A nanobody against a molybdopterin synthase sulfur carrier subunit

The target is the sulfur carrier subunit of molybdopterin synthase from Candidatus Schekmanbacteria, or possibly one domain of it. The binder is a nanobody of 123 residues.

Target sequence: MKVQVHLFANLVKYAPEGRNPFSVKLKPGACVKDLIRHLGIPPEQGKIILVNGRHSNEDTALSEGDEVVFMTLVEGG

Starting nanobody: QVQLQESGGGLVQAGGSLRLSCAASERADNLLYDGWFRQAPGREREFLAQIALSNGKTYYAESVKDRTTISRDNAKNTVYLEMNNLNADDTGIYFCAALYLLDAEEFRARVYWGQGTQVTVSS

Here is the predicted structure of the unmutated complex.
């Protein structure tokens, strides 16, 4: 299955070859955690996860055509 | 709906500078990030620059960071891109994009794109 990924803030450095947004092919039944591993985002990296515009977590299941946004927490002005 | 309108594109001589503007139809109250992207013919869209509204922190693609500046006029709700020392590889369609918070309680957000503006670099 293919999902569309868009990276924000510090996470833009994980964009493959500078492509952003970009598509990722995953095994059927994959979740956000599998996508994070595919991108090489380390577990200590703080992130907010949106799936189809909704706040989600690493255990959220993904489906064909899903749009996934990763961003960091915006800390104090 | 948020409408984004790029301006400032066109024909530029190699070695010259690019100055683009992107005005948004909605107020910045719910704006999280503004950014600039470009797409060369036959390639996927690539990230250039981004600015966080909360603290003004800027982020740049490594390939252009030494000659690129993103800035924002919050009163005009307008984000700007300046890029110097242009070359033929900078030819493409330049897009602005904005991440807007739609619902703070559920933390729902959406990316909006402008229509794009063509920049052509000639020798």
């Amino acid at each position: 299955m293919k999902v569309q990924v868009h990276l924000f803030a510090n996470l833009v450095k994980y964009a493959p070859e500078g492509r952003n947004p970009f598509s990722v092919k995953l095994k059927p039944g994959a979740c956000v955690k599998d996508l994070i591993r595919h991108l090489g985002i380390p577990p200590e990296q703080g992130k907010i996860i949106l799936v189809n515009g909704r706040h989600s977590n690493e255990d959220t299941a993904l489906s064909e055509g899903d749009e996934v946004v990763f961003m960091t927490l915006v800390e104090g002005g | 709906q948020v409408q984004l309108q790029e301006s400032g594109g066109g024909l530029v001589q190699a070695g010259g500078s690019l100055r683009l503007s992107c005005a948004a139809s909605e107020r910045a109250d719910n704006l999280l990030y503004d950014g600039w992207f470009r797409q060369a013919p036959g390639r996927e869209r690539e990230f250039l620059a981004q600015i966080a509204l909360s603290n003004g922190k800027t982020y740049y693609a490594e390939s252009v960071k030494d000659r690129t500046t993103i800035s924002r006029d919050n009163a005009k709700n307008t984000v700007y891109l300046e890029m110097n020392n242009l070359n033929a590889d900078d030819t493409g369609i330049y897009f602005c994009a904005a991440l807007y918070l739609l619902d703070a309680e559920e933390f729902r957000a959406r990316v909006y794109w402008g229509q794009g503006t063509q920049v052509t670099v000639s020798s």

The site combines strand residues of the target, including H6, F8, I48, L50 and M71, with V12 in a helix and the loop segments A9 to N10, G18 to P21, G53 to H55 and T72 to G76. Numbering is sequential along each chain and follows no antibody scheme. All structures and outcomes here come from computational predictions of the interface, and none is measured. Each variant is made from the working design, the best one up to that point, and compared with it.

Would ordering S54G be expected to give a better binder than the starting nanobody? No, an equivalent one. The binder's S54, in CDR2, only grazes the target's V74, and glycine makes no consistent contact. The serine side chain seems to contribute little, and the working design is unchanged.

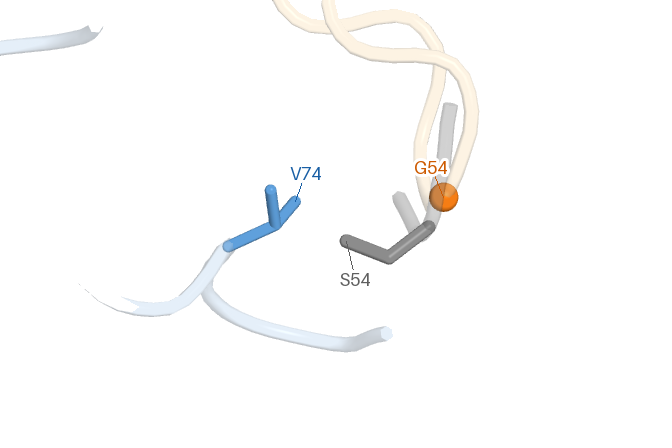
S54G near the target's V74, with the old side chain in gray, the new one in orange and target residues in blue. Here and below, any dashes link polar atoms that lie close in one sampled model; the text counts only contacts that most of the models share.

Does Y33W damage the modelled interface? Yes, binding likely suffers greatly. The binder's Y33, in CDR1, rests against the target's F8, A9 and M71, whereas the tryptophan variant cannot be placed on the target with confidence. Tryptophan is also aromatic, but its larger ring system may not fit this space. Tyrosine stays.

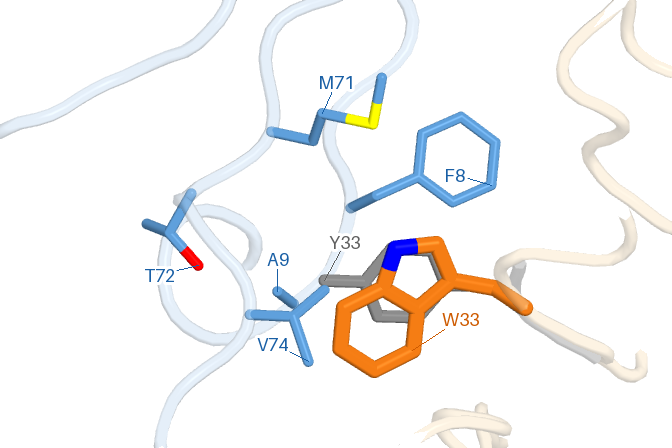
Y33W with the target's F8, A9, M71, T72 and V74.

Is the L99K variant predicted to be worse at binding than the working design? Yes, far worse. The binder's L99, in CDR3, lies against the target's F8 and M71, and with lysine no reliable complex emerges. Burying a charge against these nonpolar side chains would be costly, which is a plausible cause. Leucine is retained.

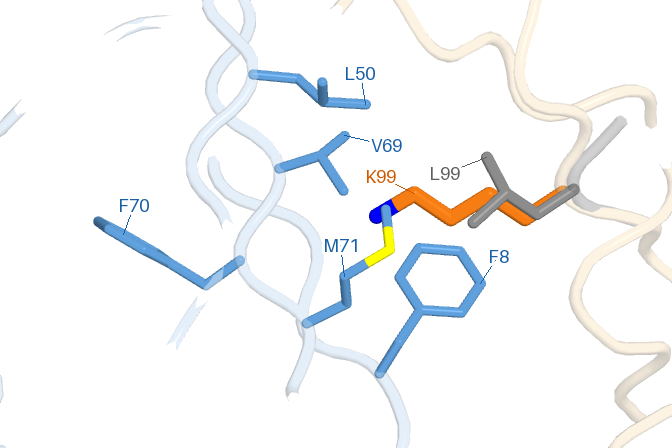
L99K laid onto the earlier design's pose, with the target's F8, L50, V69, F70 and M71.

Can the E106L variant out-bind the working design in the prediction? No, it ties. The binder's E106, in CDR3, only brushes the target's H55, and leucine does the same. A nonpolar side chain helps mainly when it has a surface to cover, and this position appears to offer little. The substitution is not kept.

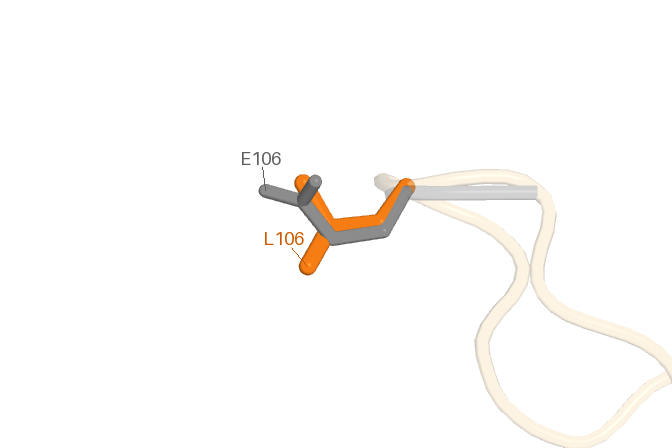
E106L, with no target residue close enough to be drawn.

Would Y59N be expected to give a better binder? No, a much worse one. The binder's Y59, in CDR2, covers the target's A9 and N10, while the asparagine variant has no dependable binding arrangement. A short polar side chain probably cannot replace the broad face of a ring on this loop. The working design keeps Y59.

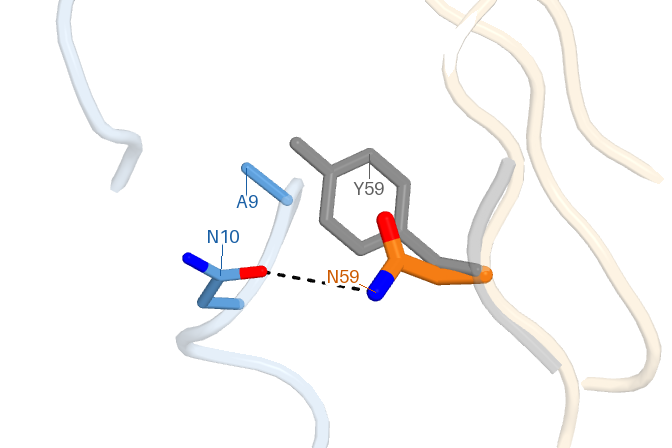
Y59N with the target's A9 and N10.

Do Q50E and L99I together harm the predicted interface? Yes, binding likely suffers badly. The binder's Q50, in CDR2, touches the target's F8 and hydrogen-bonds to the backbone of A9, and L99 meets F8 from CDR3. With both changed, the position of the nanobody becomes uncertain. Glutamate adds a charge and isoleucine branches closer to the backbone than leucine, but this variant alone cannot show which matters. The pair is dropped.

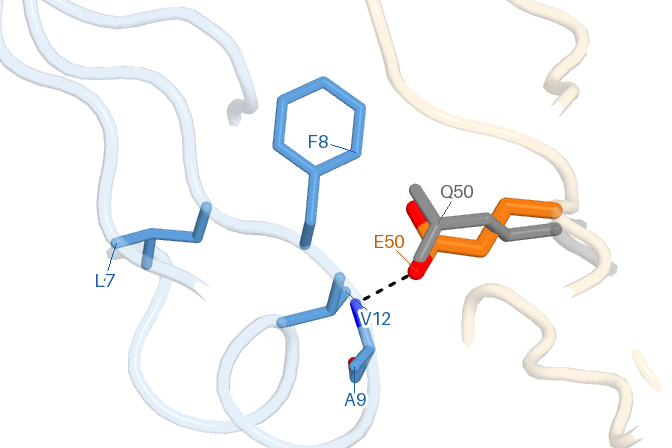
Q50E, from the variant that also carries L99I, with the target's L7, F8, A9 and V12.

Is the Y59V variant a weaker binder in the model? Yes, it is weaker. The binder's tyrosine again gives up its place against the target's A9 and N10, and no trustworthy complex results. Since both polar asparagine and nonpolar valine fall short, size and reach seem to be what is missing. Valine is not adopted.

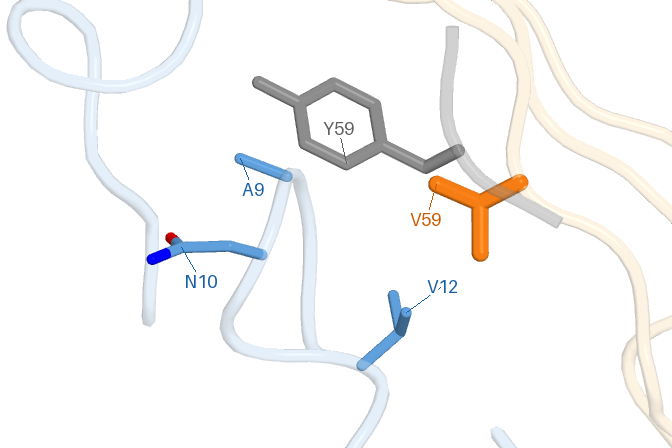
Y59V with the target's A9, N10 and V12.

Can a variant with Y59W and R108V out-bind the working design? Yes, it is predicted to. Where the binder's tyrosine covered the target's A9 and N10, tryptophan covers A9 and V12 and forms a hydrogen bond with N10. Its larger ring offers more nonpolar surface along with an NH donor. In CDR3, the binder's R108 sat close to the target's R54, positive charge beside positive charge, and valine keeps the contact without that repulsion. Either change could explain the gain, and both enter the working design.

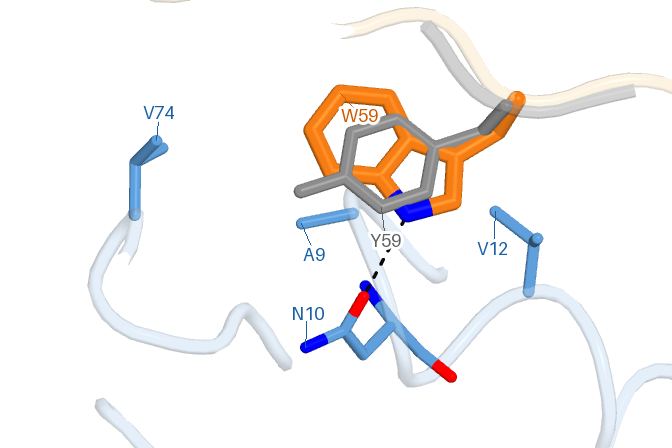
Y59W, from the variant that also carries R108V, with the target's A9, N10, V12 and V74.

Would ordering Y33F with W59Y be expected to give a better binder? No, a worse one. In the current working design, the binder's Y33 touches the target's F8, A9 and V74 and hydrogen-bonds to the backbone of T72. Phenylalanine, lacking the hydroxyl, retains only F8 and A9. Tyrosine at 59 still reaches the target's A9 and N10 but loses V12 and the hydrogen bond. Both positions give something up, so neither can take the blame alone, and Y33 and W59 remain.

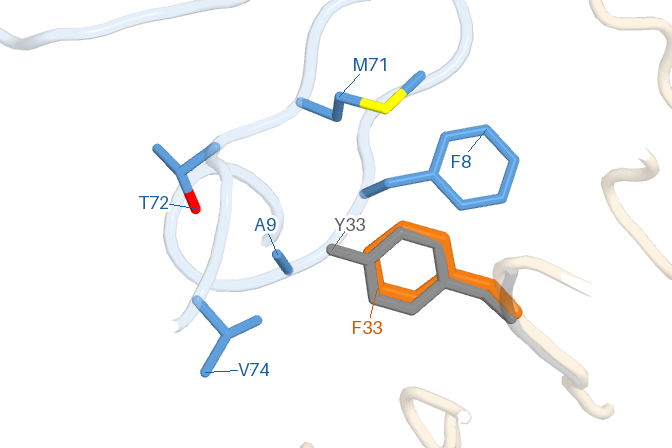
Y33F, from the variant that also carries W59Y, with the target's F8, A9, M71, T72 and V74.

Does Q50E on its own damage the modelled interface? No, it likely benefits binding. Like glutamine, the binder's E50 lies against the target's F8 and hydrogen-bonds to the backbone of A9, so the contacts do not explain the gain. A carboxylate may simply be a stronger acceptor for a backbone NH. The result casts suspicion on L99I in the earlier pair, although that variant also lacked W59 and V108. E50 is carried forward.

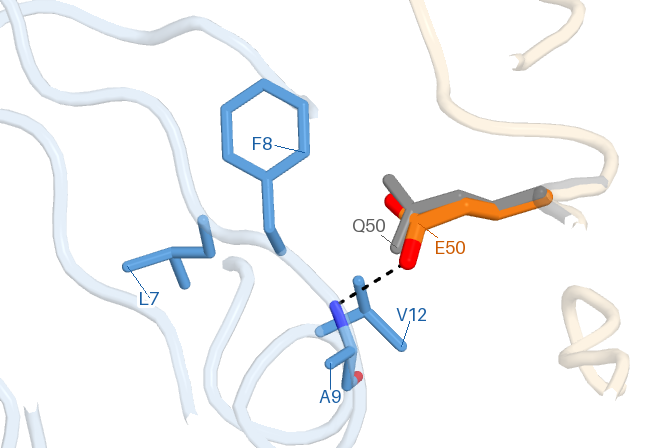
Q50E with the target's L7, F8, A9 and V12.

Is the variant with W59Y and L99V predicted to bind worse than the working design? Yes, far worse, and it has no well-defined placement on the target. It gives up the tryptophan that meets the target's A9, N10 and V12, and it shortens the side chain that meets F8 and M71. Tyrosine at 59 has supported a defined complex before, which points toward valine at 99, though the two are not separated here. Neither is kept.

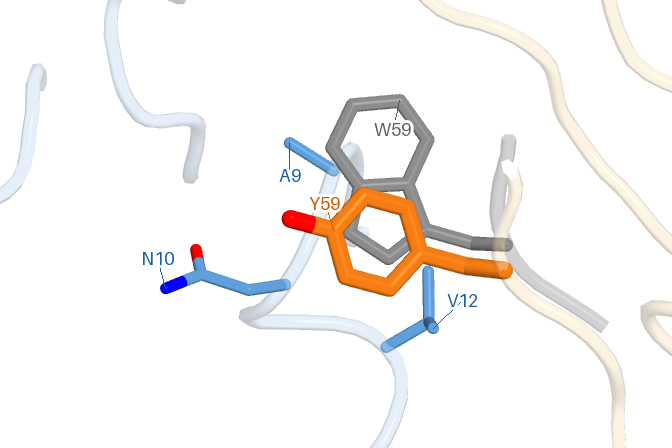
W59Y, from the variant that also carries L99V, with the target's A9, N10 and V12.

Can W59V with L99M out-bind the working design in the prediction? No, it falls far short. The binder's M99 still touches the target's F8 and M71, as leucine did. V59, however, reaches only A9, losing V12 and the hydrogen bond to N10. The visible loss is at 59 and agrees with the earlier valine result, but methionine may carry a cost of its own. The working design stands.

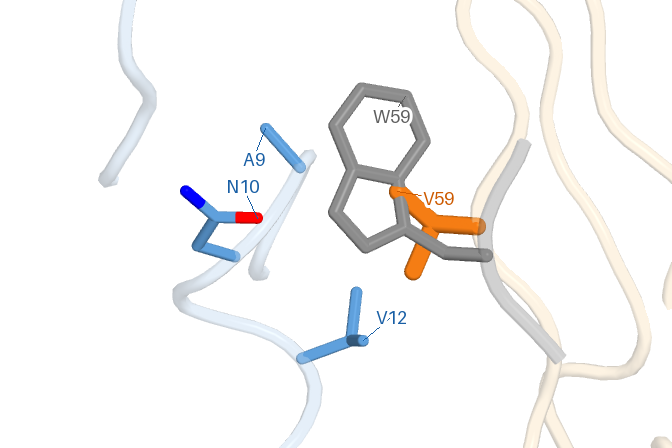
W59V, from the variant that also carries L99M, with the target's A9, N10 and V12.

Would Y33N be expected to give a better binder? No, a much worse one. The binder's Y33 lies against the target's F8 and A9 while bonding to the backbone of T72, and with asparagine the model settles on no convincing complex. Asparagine can form hydrogen bonds, but it is probably too short to do both jobs. Y33 stays.

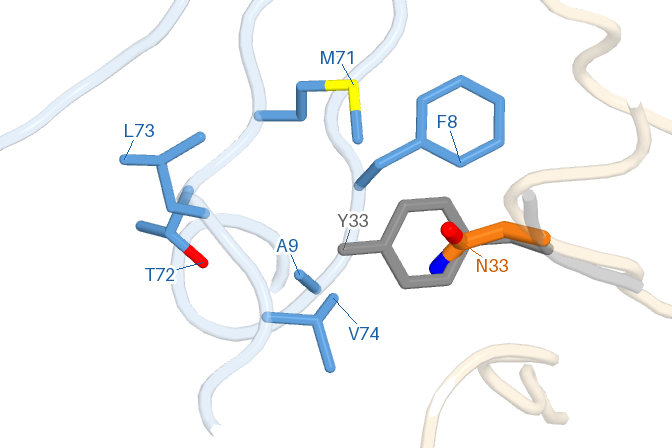
Y33N with the target's F8, A9, M71, T72, L73 and V74.

Do E50Q and V108S together hurt the predicted interface? Yes, binding likely suffers. The binder's Q50 keeps the contact with the target's F8 and the hydrogen bond to A9, and S108, like valine, only skims G53 and R54. Next door, though, the binder's F107 loses its backbone hydrogen bond with the target's H55. Serine may hold this stretch of CDR3 less firmly than valine, but undoing the favorable Q50E could also account for the decline. Both substitutions are set aside.

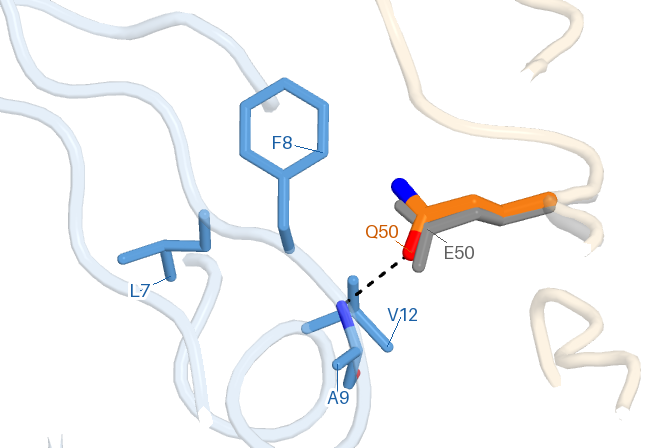
E50Q, from the variant that also carries V108S, with the target's L7, F8, A9 and V12.

Is the variant with L99Y and V108I worse at binding in the model? Yes, much worse, with no credible arrangement of the two proteins. Isoleucine is a modest change at a binder position that hardly meets the target's G53 and R54. Tyrosine puts a bulky ring where leucine fitted against F8 and M71, so crowding at 99 is the likelier cause, though it is not isolated. L99 and V108 remain.

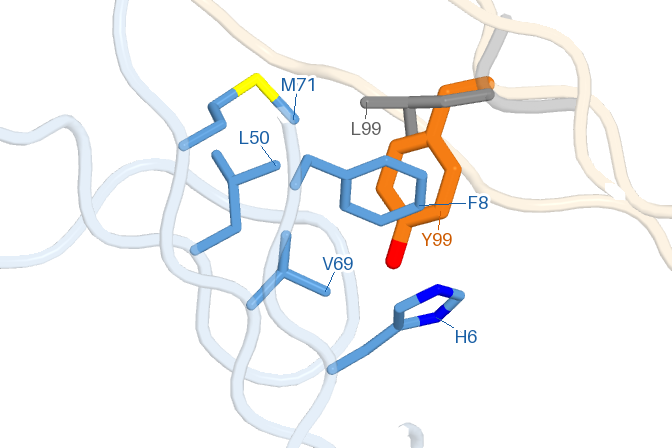
L99Y, from the variant that also carries V108I, with the target's H6, F8, L50, V69 and M71.

Can the Y33M variant out-bind the working design? No, it is predicted to fall well short. The binder's M33 still touches the target's F8, but the contact with A9 and the hydrogen bond to the T72 backbone are gone. Together with the tryptophan and asparagine results, this suggests that the position needs tyrosine's particular shape and perhaps its hydroxyl. Methionine is not kept.

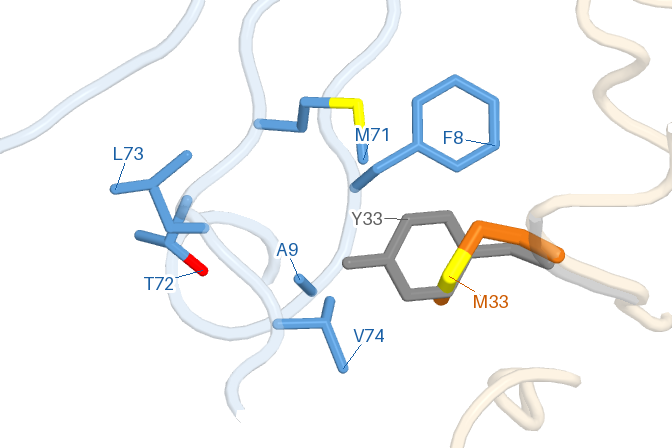
Y33M with the target's F8, A9, M71, T72, L73 and V74.

Would ordering S54A be expected to give a better binder? Yes, a better one. The binder's S54 grazes the target's V74, and alanine lightly touches both V74 and G76, while elsewhere the binder's V111 loses contact with the target's H6. These small shifts do not clearly explain the gain. Since glycine only tied in an earlier background, a methyl group may suit this edge of the site or steady CDR2. A54 joins the working design.

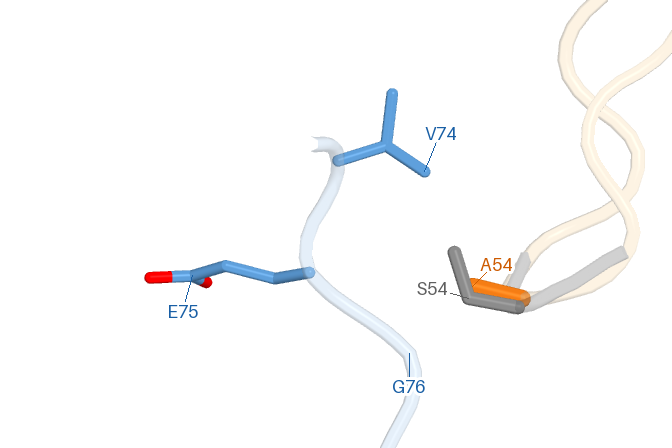
S54A with the target's V74, E75 and G76.

The best design overall carries Q50E, S54A, Y59W and R108V. It has a confidently modelled interface and is predicted to bind far better than the starting nanobody.

Final nanobody: QVQLQESGGGLVQAGGSLRLSCAASERADNLLYDGWFRQAPGREREFLAEIALANGKTWYAESVKDRTTISRDNAKNTVYLEMNNLNADDTGIYFCAALYLLDAEEFVARVYWGQGTQVTVSS

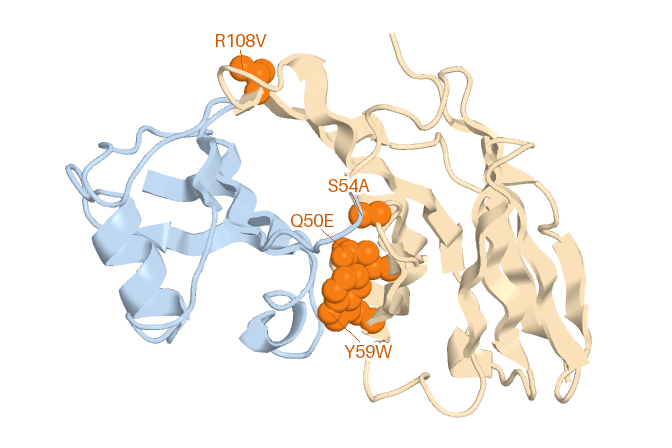
The whole final complex, with the target in pale blue, the binder in pale orange and the side chains that differ from the start as orange spheres.

The predictions favor a binder that fits closely around the target's F8 and A9. That means tyrosine at binder position 33, whose hydroxyl can reach the T72 backbone, leucine at 99 against F8 and M71, and glutamate at 50 bonded to the A9 backbone. At 59 they favor a large aromatic side chain, with tryptophan in the best design covering the target's A9, V12 and V74 and bonding to N10. Alanine suits 54, and valine at 108 avoids a positive charge beside the target's R54, although its benefit was never isolated.

Other modelled contacts were never varied. The binder's F107 lies against the target's I48, L50, H55, M71 and L73, and the backbones of F107 and A109 bond to H55 and G53. In CDR2, A52 and N55 meet the target's V74. The framework residues F37, E44, R45, F47 and W113 engage the region around the target's G18 to P21, including a salt bridge from E44 to R19.

The predictions argue against small side chains at binder position 59 and against replacing Y33 or L99, since every variant that changed either one fared worse, though most changes at 99 came paired with another. They show no gain from leucine at 106, which scarcely reaches the target.